# Replacements in an antibody Fv against a bacteriocin immunity protein

The target was a bacteriocin immunity protein from Betaproteobacteria.

Target sequence: MKSLTTEQKQELVDIINDEYGNALDFDDFTNALLGLLEDVPGFETAQEGTINKLTQQLWRKYHD

Starting Fv, with heavy and light chains each numbered sequentially: VH: EVQLVQSGAEVKKPGESLKISCKGSGYSFKNYYIGWVRQMPGKGLEWMGMIYPGRSTTYYSEKFKVQVTISADKSISTAYLQWSSLKASDTAMYYCARADPLYSWGMFYWGQGTLVTVSS VL: DIVMTQTPLSLSVTPGQPASISCRSSQSLLDDDGINTLHWYLQKPGQSPQLLIYEASNRFSGVPDRFSGSGSGTDFTLKISRVEAEDVGVYYCMQTLEGSQTFGQGTKVEIK

The predicted pose of the binder on its target:
């Protein structure tokens, strides 16, 4: 699976902000993000560790 | 107040099974990781693995992934560490800690520890 | 696994004097966002470990300002500007970069 660019990562966070607001807890954020990633080629076969690291990175950006 | 309360000390024989617990309170259990840390007598700290209870996903140290099982029951805010067959070398203090994904899984709150003694 | 090496392994300090503990990693601990995934813990005698510093340089709530963390990449330092009796114990650095997480060996700090 190819890594997402910094711009693509910020776009995912922006979509979550626009759709759900800026106050999701981590569990709700994770569920929202996984829903978006279902549409990204290759993420359905991505390793759990890769998804875990991406989720953590975007969670940090969500709080920026 | 965030608290992690671990189950009491255990005295076991080699070959017995064991499941120890870590109950979290004062926070939303499903929003944080629970890590497990071993400390053998007179030795340093060793990270064993962690669990994210929200999705029940587990991450193990390579050293420990065939030796223990980490699990959680988020309905009672409890994480578990278990052995199917204890060895004398499992004698140690076991800590749970709440790891925060916002801060690179830093372990901000710790349980009081569970002493496990395994002797023939 | 990322190897974490602490020096010294033991340190004897006169009260009121400074102390410095080094932690070196076998590879960079910077994540993709430039955050140092390195934390410092203190285990006082007979107690559970407690967080002192997270992400290399941030003091955890309630930690006295005589504790400071610095460094980046592979080289990190914990400093105690004036050691007090309550600071005795074993200090550990720990890396949490994705994958298997690891502690340093620990540095025992004693009062002489």
């Amino acid at each position: 699976m190819k890594s997402l660019t910094t711009e693509q990562k910020q776009e995912l966070v922006d979509i979550i902000n626009d759709e759900y607001g800026n106050a999701l807890d981590f569990d709700d954020f994770t569920n929202a993000l996984l829903g978006l990633l279902e549409d990204v080629p290759g993420f359905e076969t991505a390793q759990e560790g890769t998804i875990n690291k991406l989720t953590q990175q975007l969670w940090r950006k969500y709080h920026d | 107040e965030v608290q992690l309360v671990q189950s009491g000390a255990e005295v076991k024989k080699p070959g017995e099974s064991l499941k120890i617990s870590c109950k979290g309170s004062g926070y939303s259990f499903k929003n944080y990781y629970i890590g497990w840390v071993r400390q053998m007598p007179g030795k340093g700290l060793e990270w064993m693995g962690m669990i994210y209870p929200g999705r029940s996903t587990t991450y193990y140290s390579e050293k420990f992934k065939v030796q223990v099982t980490i699990s959680a029951d988020k309905s009672i805010s409890t994480a578990y560490l278990q052995w199917s067959s204890l060895k004398a070398s499992d004698t140690a203090m076991y800590y749970c800690a709440r790891a925060d994904p916002l801060y690179s899984w830093g372990m901000f709150y710790w349980g009081q520890g569970t002493l496990v003694t395994v002797s023939s | 696994d990322i190897v974490m090496t602490q020096t010294p392994l033991s340190l004897s300090v006169t009260p009121g004097q400074p102390a410095s503990i080094s932690c070196r990693s076998s590879q960079s601990l910077l994540d993709d966002d430039g955050i140092n995934t390195l934390h410092w813990y203190l285990q006082k005698p007979g107690q559970s470990p407690q967080l002192l510093i997270y992400e290399a340089s941030n003091r955890f709530s309630g930690v006295p300002d005589r504790f400071s963390g610095s460094g980046s990449g592979t080289d990190f330092t914990l400093k105690i500007s004036r050691v007090e009796a309550e600071d005795v114990g074993v200090y550990y650095c720990m890396q949490t970069l994705e994958g298997s997480q690891t502690f340093g060996q620990g540095t025992k700090v004693e009062i002489k």

Nothing was measured in a lab; all structures and effects on binding were predicted by a model.

## Heavy P101V

What heavy P101V did, basically, was reduce predicted binding. The CDR-H3 proline had rested against target F26 and W59, its backbone hydrogen-bonded to target Q56. With valine, no reliable complex emerged, so the ring may have helped shape the loop. Proline stayed.

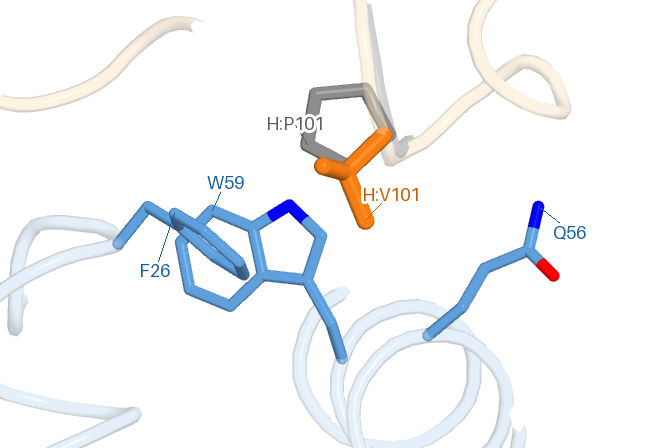
Heavy P101V beside target F26, Q56 and W59, with the old side chain gray, the new one orange and the target's residues blue. Only one of the repeated predictions is pictured each time, with dashes for its possible hydrogen bonds; some don't hold up in repeat predictions, and the text doesn't count them.

## Light I35Y

If tested, light I35Y was expected to come out far ahead of the parent sequence. Both side chains lay against target R60 from CDR-L1, but an aromatic ring probably gave arginine's flat, positive tip a better surface. This mutant became the parent sequence.

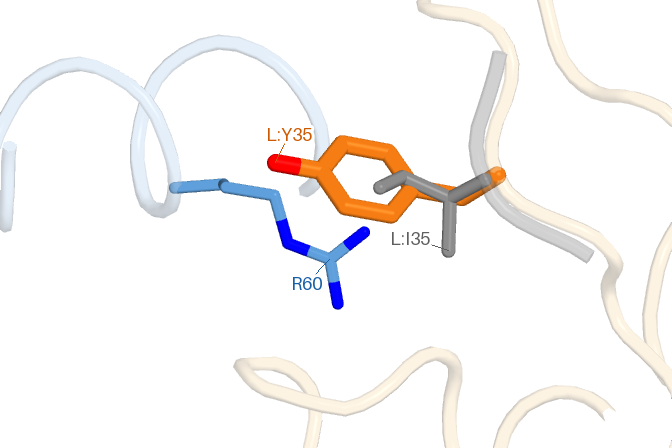
Light I35Y next to target R60.

## Light T37Y

Carrying light T37Y, the Fv was predicted to bind better than the parent sequence. The CDR-L1 threonine had made no lasting contact, whereas the longer tyrosine reached target K53 and Q56 and hydrogen-bonded to Q56 and R60. Target R60 also traded its salt bridge with light E55 for bridges with light D31 and D33. The replacement was kept.

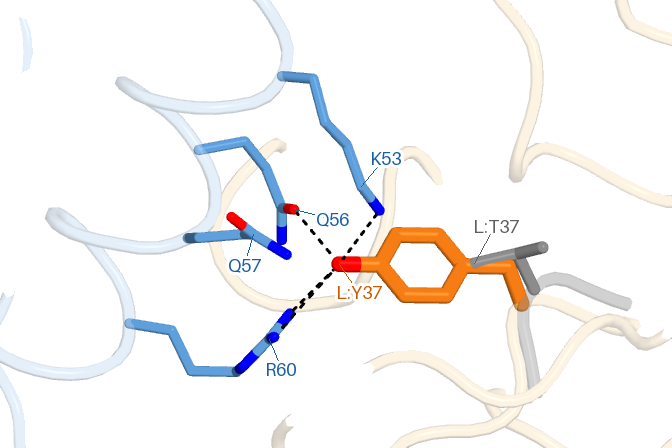
Light T37Y among target K53, Q56, Q57 and R60.

## Heavy N31G

What heavy N31G did was sharply reduce modelled binding. The CDR-H1 asparagine had hydrogen-bonded to target D25 and to the backbone of target F26 and D27. Glycine, with no amide side chain to offer, only grazed F26 and was dropped.

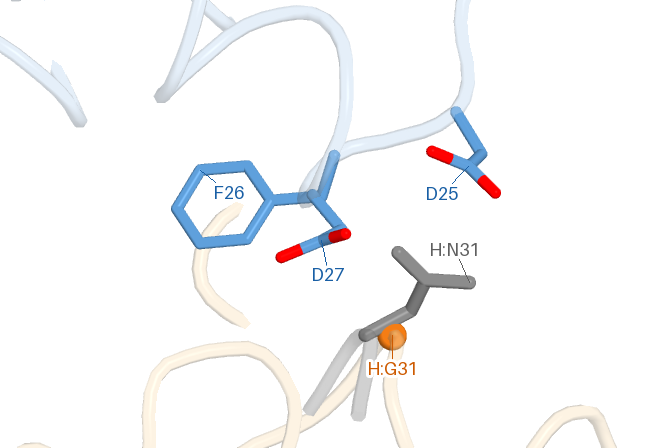
Heavy N31G beside target D25, F26 and D27.

## Heavy P53I, P101V and L102R with light Y35I

In a test, the mutant combining heavy P53I, P101V and L102R with light Y35I was expected to fall far behind the parent sequence. It could not be placed convincingly on the target and was discarded. Heavy P53 had made no stable contact, but the other positions had covered target F26, W59, R60 and H63. Heavy V101 and light I35 had each fared poorly before, though no single replacement could be blamed here.

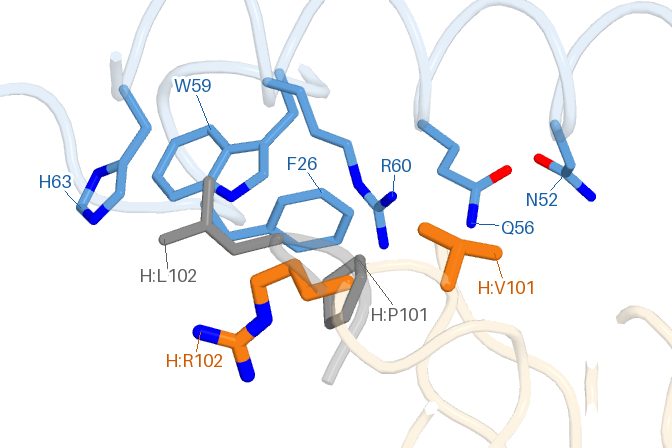
Heavy P101V and L102R near target F26, Q56, W59, R60 and H63.

## Light G99D

With light G99D, the modelled Fv bound about as well as the parent sequence. The CDR-L3 glycine had no regular partner, and aspartate merely brushed target G49, suggesting a position at the rim of the interface. Glycine was retained.

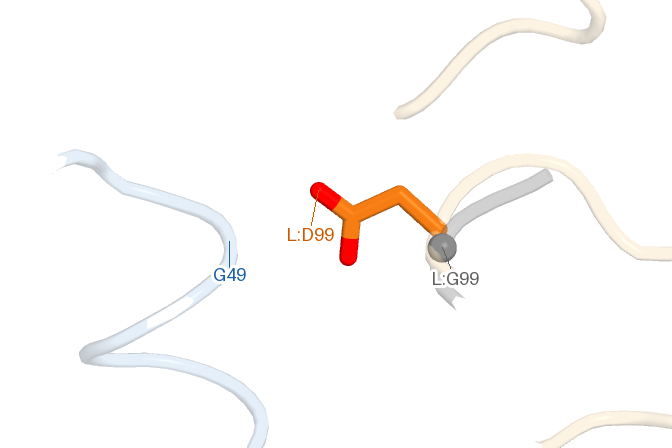
Light G99D near target G49.

## Heavy N31W

The effect of heavy N31W was a large drop in predicted binding. No dependable binding arrangement was found. Tryptophan was probably too bulky for the spot by target D25 and unable to reproduce asparagine's hydrogen bonds, and it was not kept.

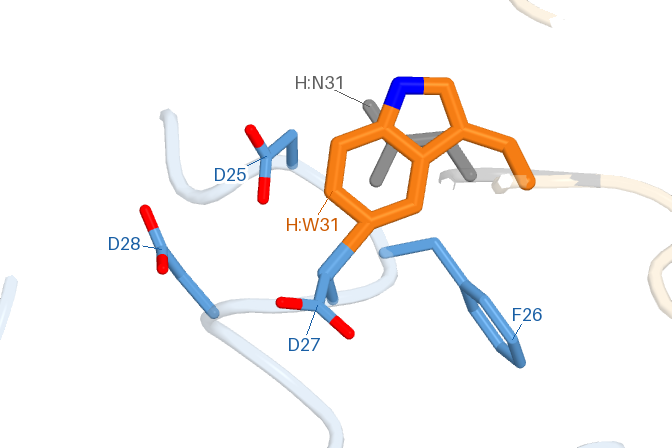
Heavy N31W with target D25, F26, D27 and D28.

## Heavy N31F

If assayed, heavy N31F was expected to trail the parent sequence by a wide margin. It too left the complex uncertain. With both tiny and aromatic residues losing, the likely requirement was asparagine's compact, polar amide, which stayed.

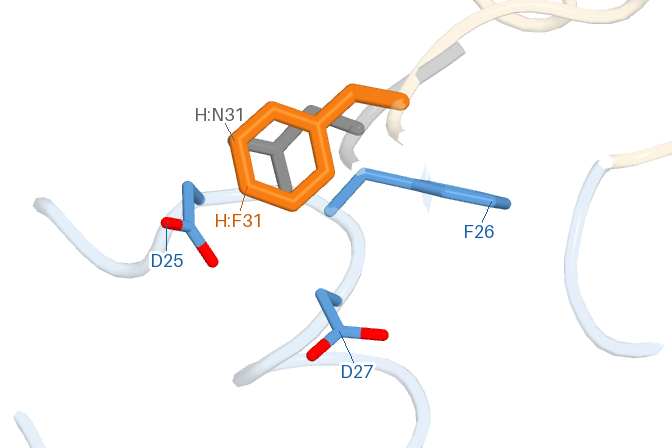
Heavy N31F alongside target D25, F26 and D27.

## Heavy Y52L

Carrying heavy Y52L, the Fv was computed to bind far worse than the parent sequence. The CDR-H2 tyrosine had leaned on target F26 and hydrogen-bonded to target D27. Leucine preserved the nonpolar contact but lost the bond, and heavy K30 no longer nestled against D27. Tyrosine remained.

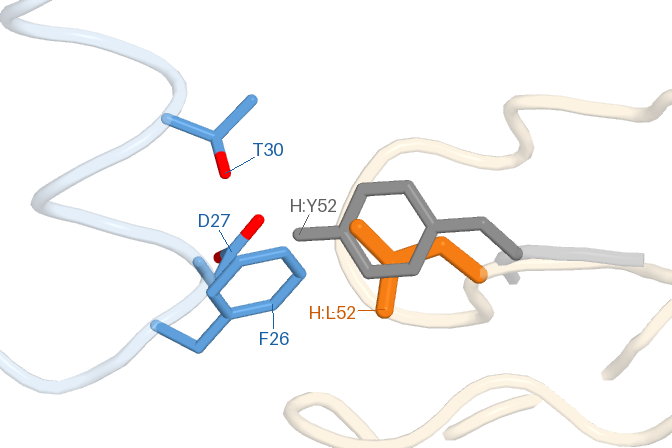
Heavy Y52L beside target F26, D27 and T30.

## Heavy Y59R

What heavy Y59R did was cut predicted binding severely. This CDR-H2 tyrosine had lain across target E48 and N52, hydrogen-bonding to the latter. Arginine only skimmed them, forming no salt bridge with E48 despite the opposite charge, and heavy Y33 lost its hold on target N52. The mutant was set aside.

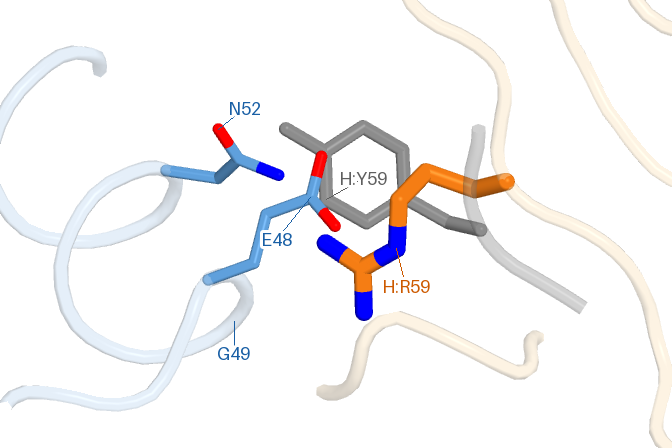
Heavy Y59R near target E48, G49 and N52.

## Heavy L102F

Put to a test, heavy L102F was expected to finish behind the parent sequence. Phenylalanine kept the CDR-H3 leucine's contacts with target W59 and H63, adding packing and a backbone hydrogen bond to target R60. However, R60 lost its bonds to light D31, D33 and Y37 while engaging light E55 and heavy S104. The larger ring may have forced an unfavorable rearrangement, and leucine stayed.

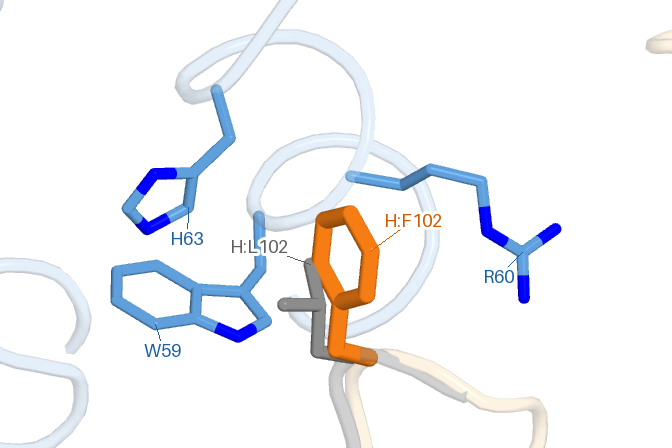
Heavy L102F against target W59, R60 and H63.

## Heavy Y52F

With heavy Y52F, the Fv was predicted to bind much worse than the parent sequence. Phenylalanine touched target F26 and D27 but, like leucine, could not hydrogen-bond to D27. That pointed to the hydroxyl as important in these surroundings, and tyrosine was retained.

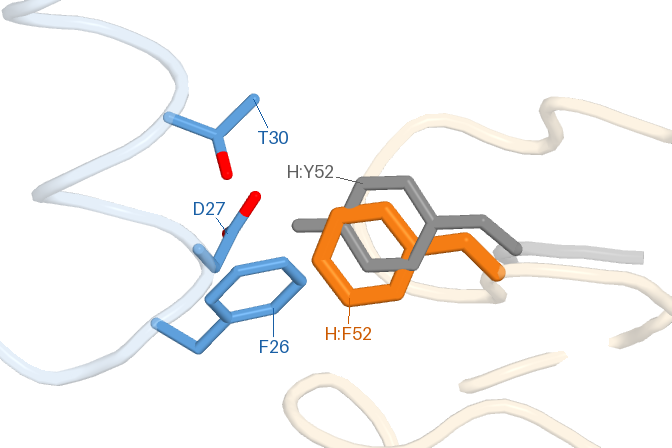
Heavy Y52F with target F26, D27 and T30.

## Heavy K30R and Y33L with light D31E and D33L

What heavy K30R and Y33L did together with light D31E and D33L was greatly weaken computed binding. Heavy R30 added a salt bridge to target D28, but heavy L33 lost tyrosine's contacts with target N52 and scarcely reached target F26. The light replacements gave up salt bridges to target R60 and K61, and both now met target Q57. The individual costs could not be separated, and none of the four was kept.

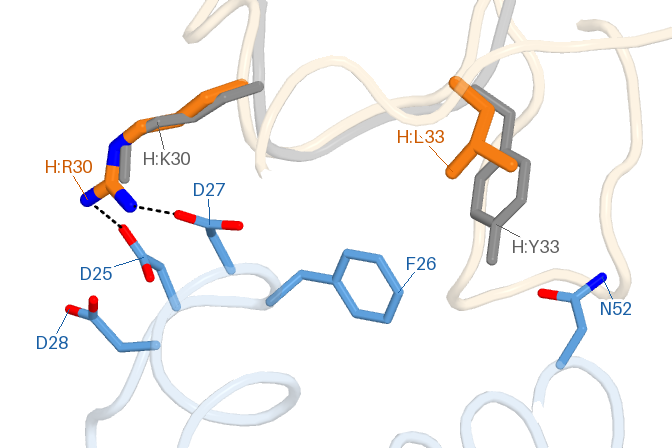
Heavy K30R and Y33L near target D25, F26, D27, D28 and N52.

## Heavy Y33F, Y52N and W105Y with light L97F

If tested, heavy Y33F, Y52N and W105Y plus light L97F were expected to come out roughly level with the parent sequence. Heavy F33 still packed against target F26 and N52 but lost its hydrogen bond to the latter, while heavy Y105 gained one. The backbone of light F97 bonded to target K53.

The asparagine at heavy 52 made no bond to target D27, a loss that had accompanied large drops before. The other replacements may have compensated, but the contacts did not settle this. The parent sequence stood.

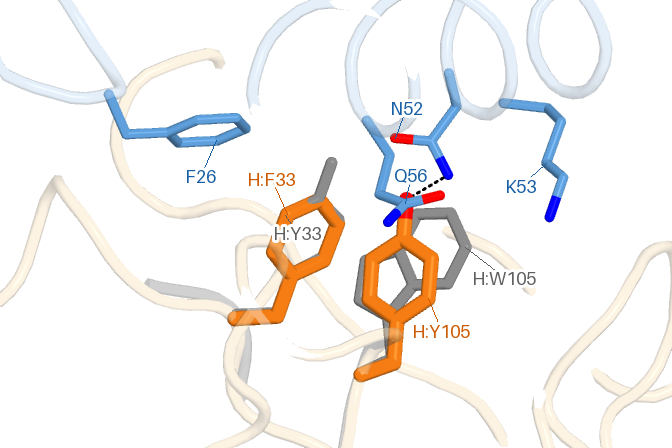
Heavy W105Y and Y33F among target F26, N52, K53 and Q56.

## Heavy Y33L, G54E, Y59F and L102W

Carrying heavy Y33L, G54E, Y59F and L102W, the Fv was predicted to bind far worse than the parent sequence. It yielded no trustworthy complex and was dropped. Losing the ring against target F26, placing an acid near target D27 and crowding target W59 were all possible causes.

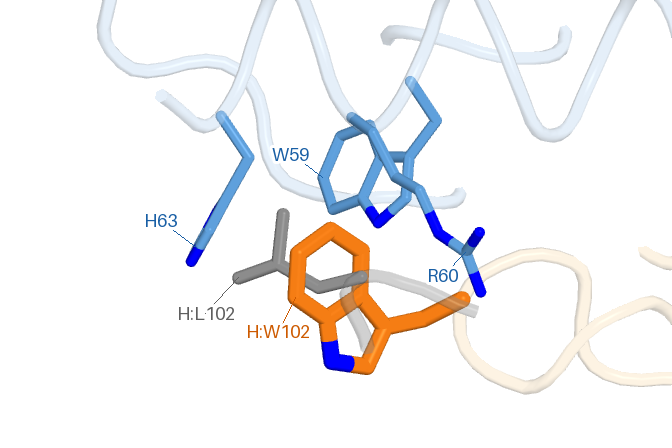
Heavy L102W beside target W59, R60 and H63.

## Heavy Y59F and S104K with light D31G and G99T

The joint effect of heavy Y59F and S104K with light D31G and G99T was to boost predicted binding. Heavy F59 covered target E48, G49 and N52 without tyrosine's hydrogen bond, suggesting that the ring mattered most there. Heavy K104 hydrogen-bonded to target Q56, which serine had hardly reached, although its charge sat near the equally positive target R60. Light T99 just brushed target G49.

Light G31 made no lasting contact, and target R60 lost its salt bridges to CDR-L1 while gaining contacts with heavy L102 and Y103. No replacement could take sole credit, and all four entered the parent sequence.

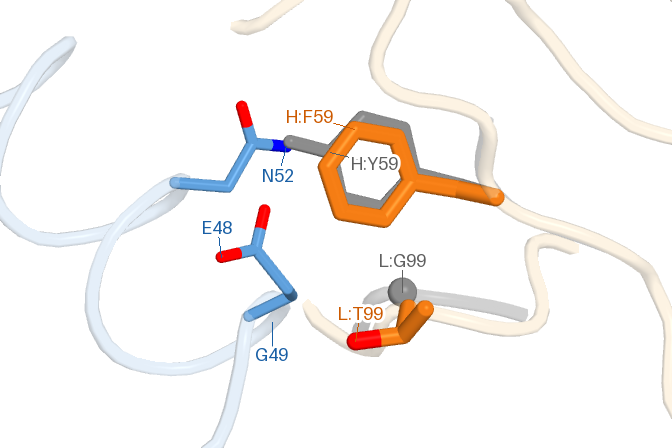
Heavy Y59F and light G99T near target E48, G49 and N52.

## Heavy L102Y

In an assay, heavy L102Y was expected to land far behind the parent sequence. Leucine had fitted against target W59, R60 and H63, whereas the tyrosine mutant had no well-defined placement. As with phenylalanine, an aromatic ring seemed too large here. Leucine remained.

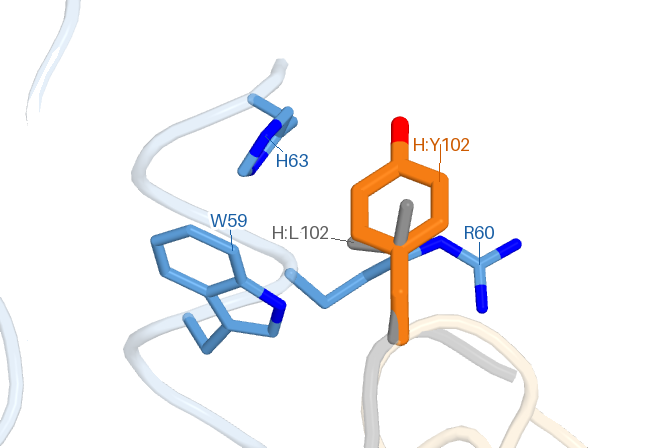
Heavy L102Y laid onto the earlier design's pose, with target W59, R60 and H63.

## Light Y35E

With light Y35E, the modelled Fv bound much worse than the parent sequence. Its position on the target became uncertain, even though glutamate could in principle pair with target R60. Taken with the isoleucine result, this suggested that R60 preferred a broad aromatic face here. Tyrosine stayed.

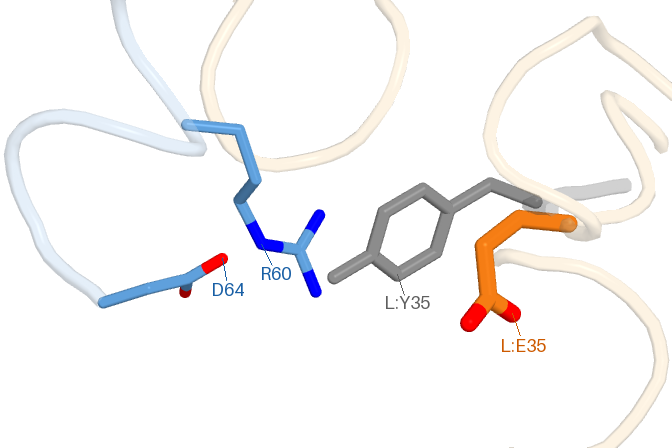
Light Y35E laid onto the earlier design's pose, with target R60 and D64.

## What the predictions favored

The best design carried heavy Y59F and S104K with light D31G, I35Y, T37Y and G99T, and was predicted to bind far better than the starting Fv.

Final sequence: VH: EVQLVQSGAEVKKPGESLKISCKGSGYSFKNYYIGWVRQMPGKGLEWMGMIYPGRSTTFYSEKFKVQVTISADKSISTAYLQWSSLKASDTAMYYCARADPLYKWGMFYWGQGTLVTVSS VL: DIVMTQTPLSLSVTPGQPASISCRSSQSLLGDDGYNYLHWYLQKPGQSPQLLIYEASNRFSGVPDRFSGSGSGTDFTLKISRVEAEDVGVYYCMQTLETSQTFGQGTKVEIK

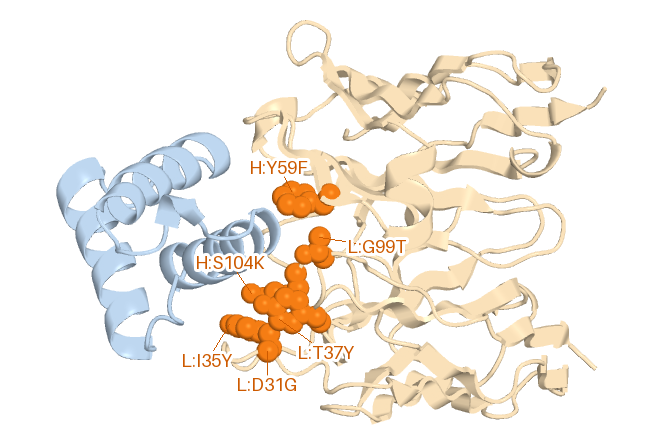
The whole final complex, with the target pale blue, the Fv pale orange and side chains that differ from the start as orange spheres.

Around target D25, F26 and D27, the predictions favored well-placed polar groups: asparagine at heavy 31 and tyrosine at heavy 52, alongside a positive residue at heavy 30. Near target N52, they favored aromatic rings at heavy 33 and 59, whose hydroxyls appeared dispensable in some combinations. Target W59 was best matched by compact nonpolar residues, heavy P101 and L102. Around target Q56 and R60, tyrosines at light 35 and 37 gave the clearest individual gains.

The replacements to avoid were glycine or aromatics at heavy 31, loss of the heavy 52 hydroxyl on its own, valine at heavy 101 and aromatics at heavy 102. The predictions also disfavored trading a ring for a charge at heavy 59 or light 35, even with an oppositely charged target residue close by.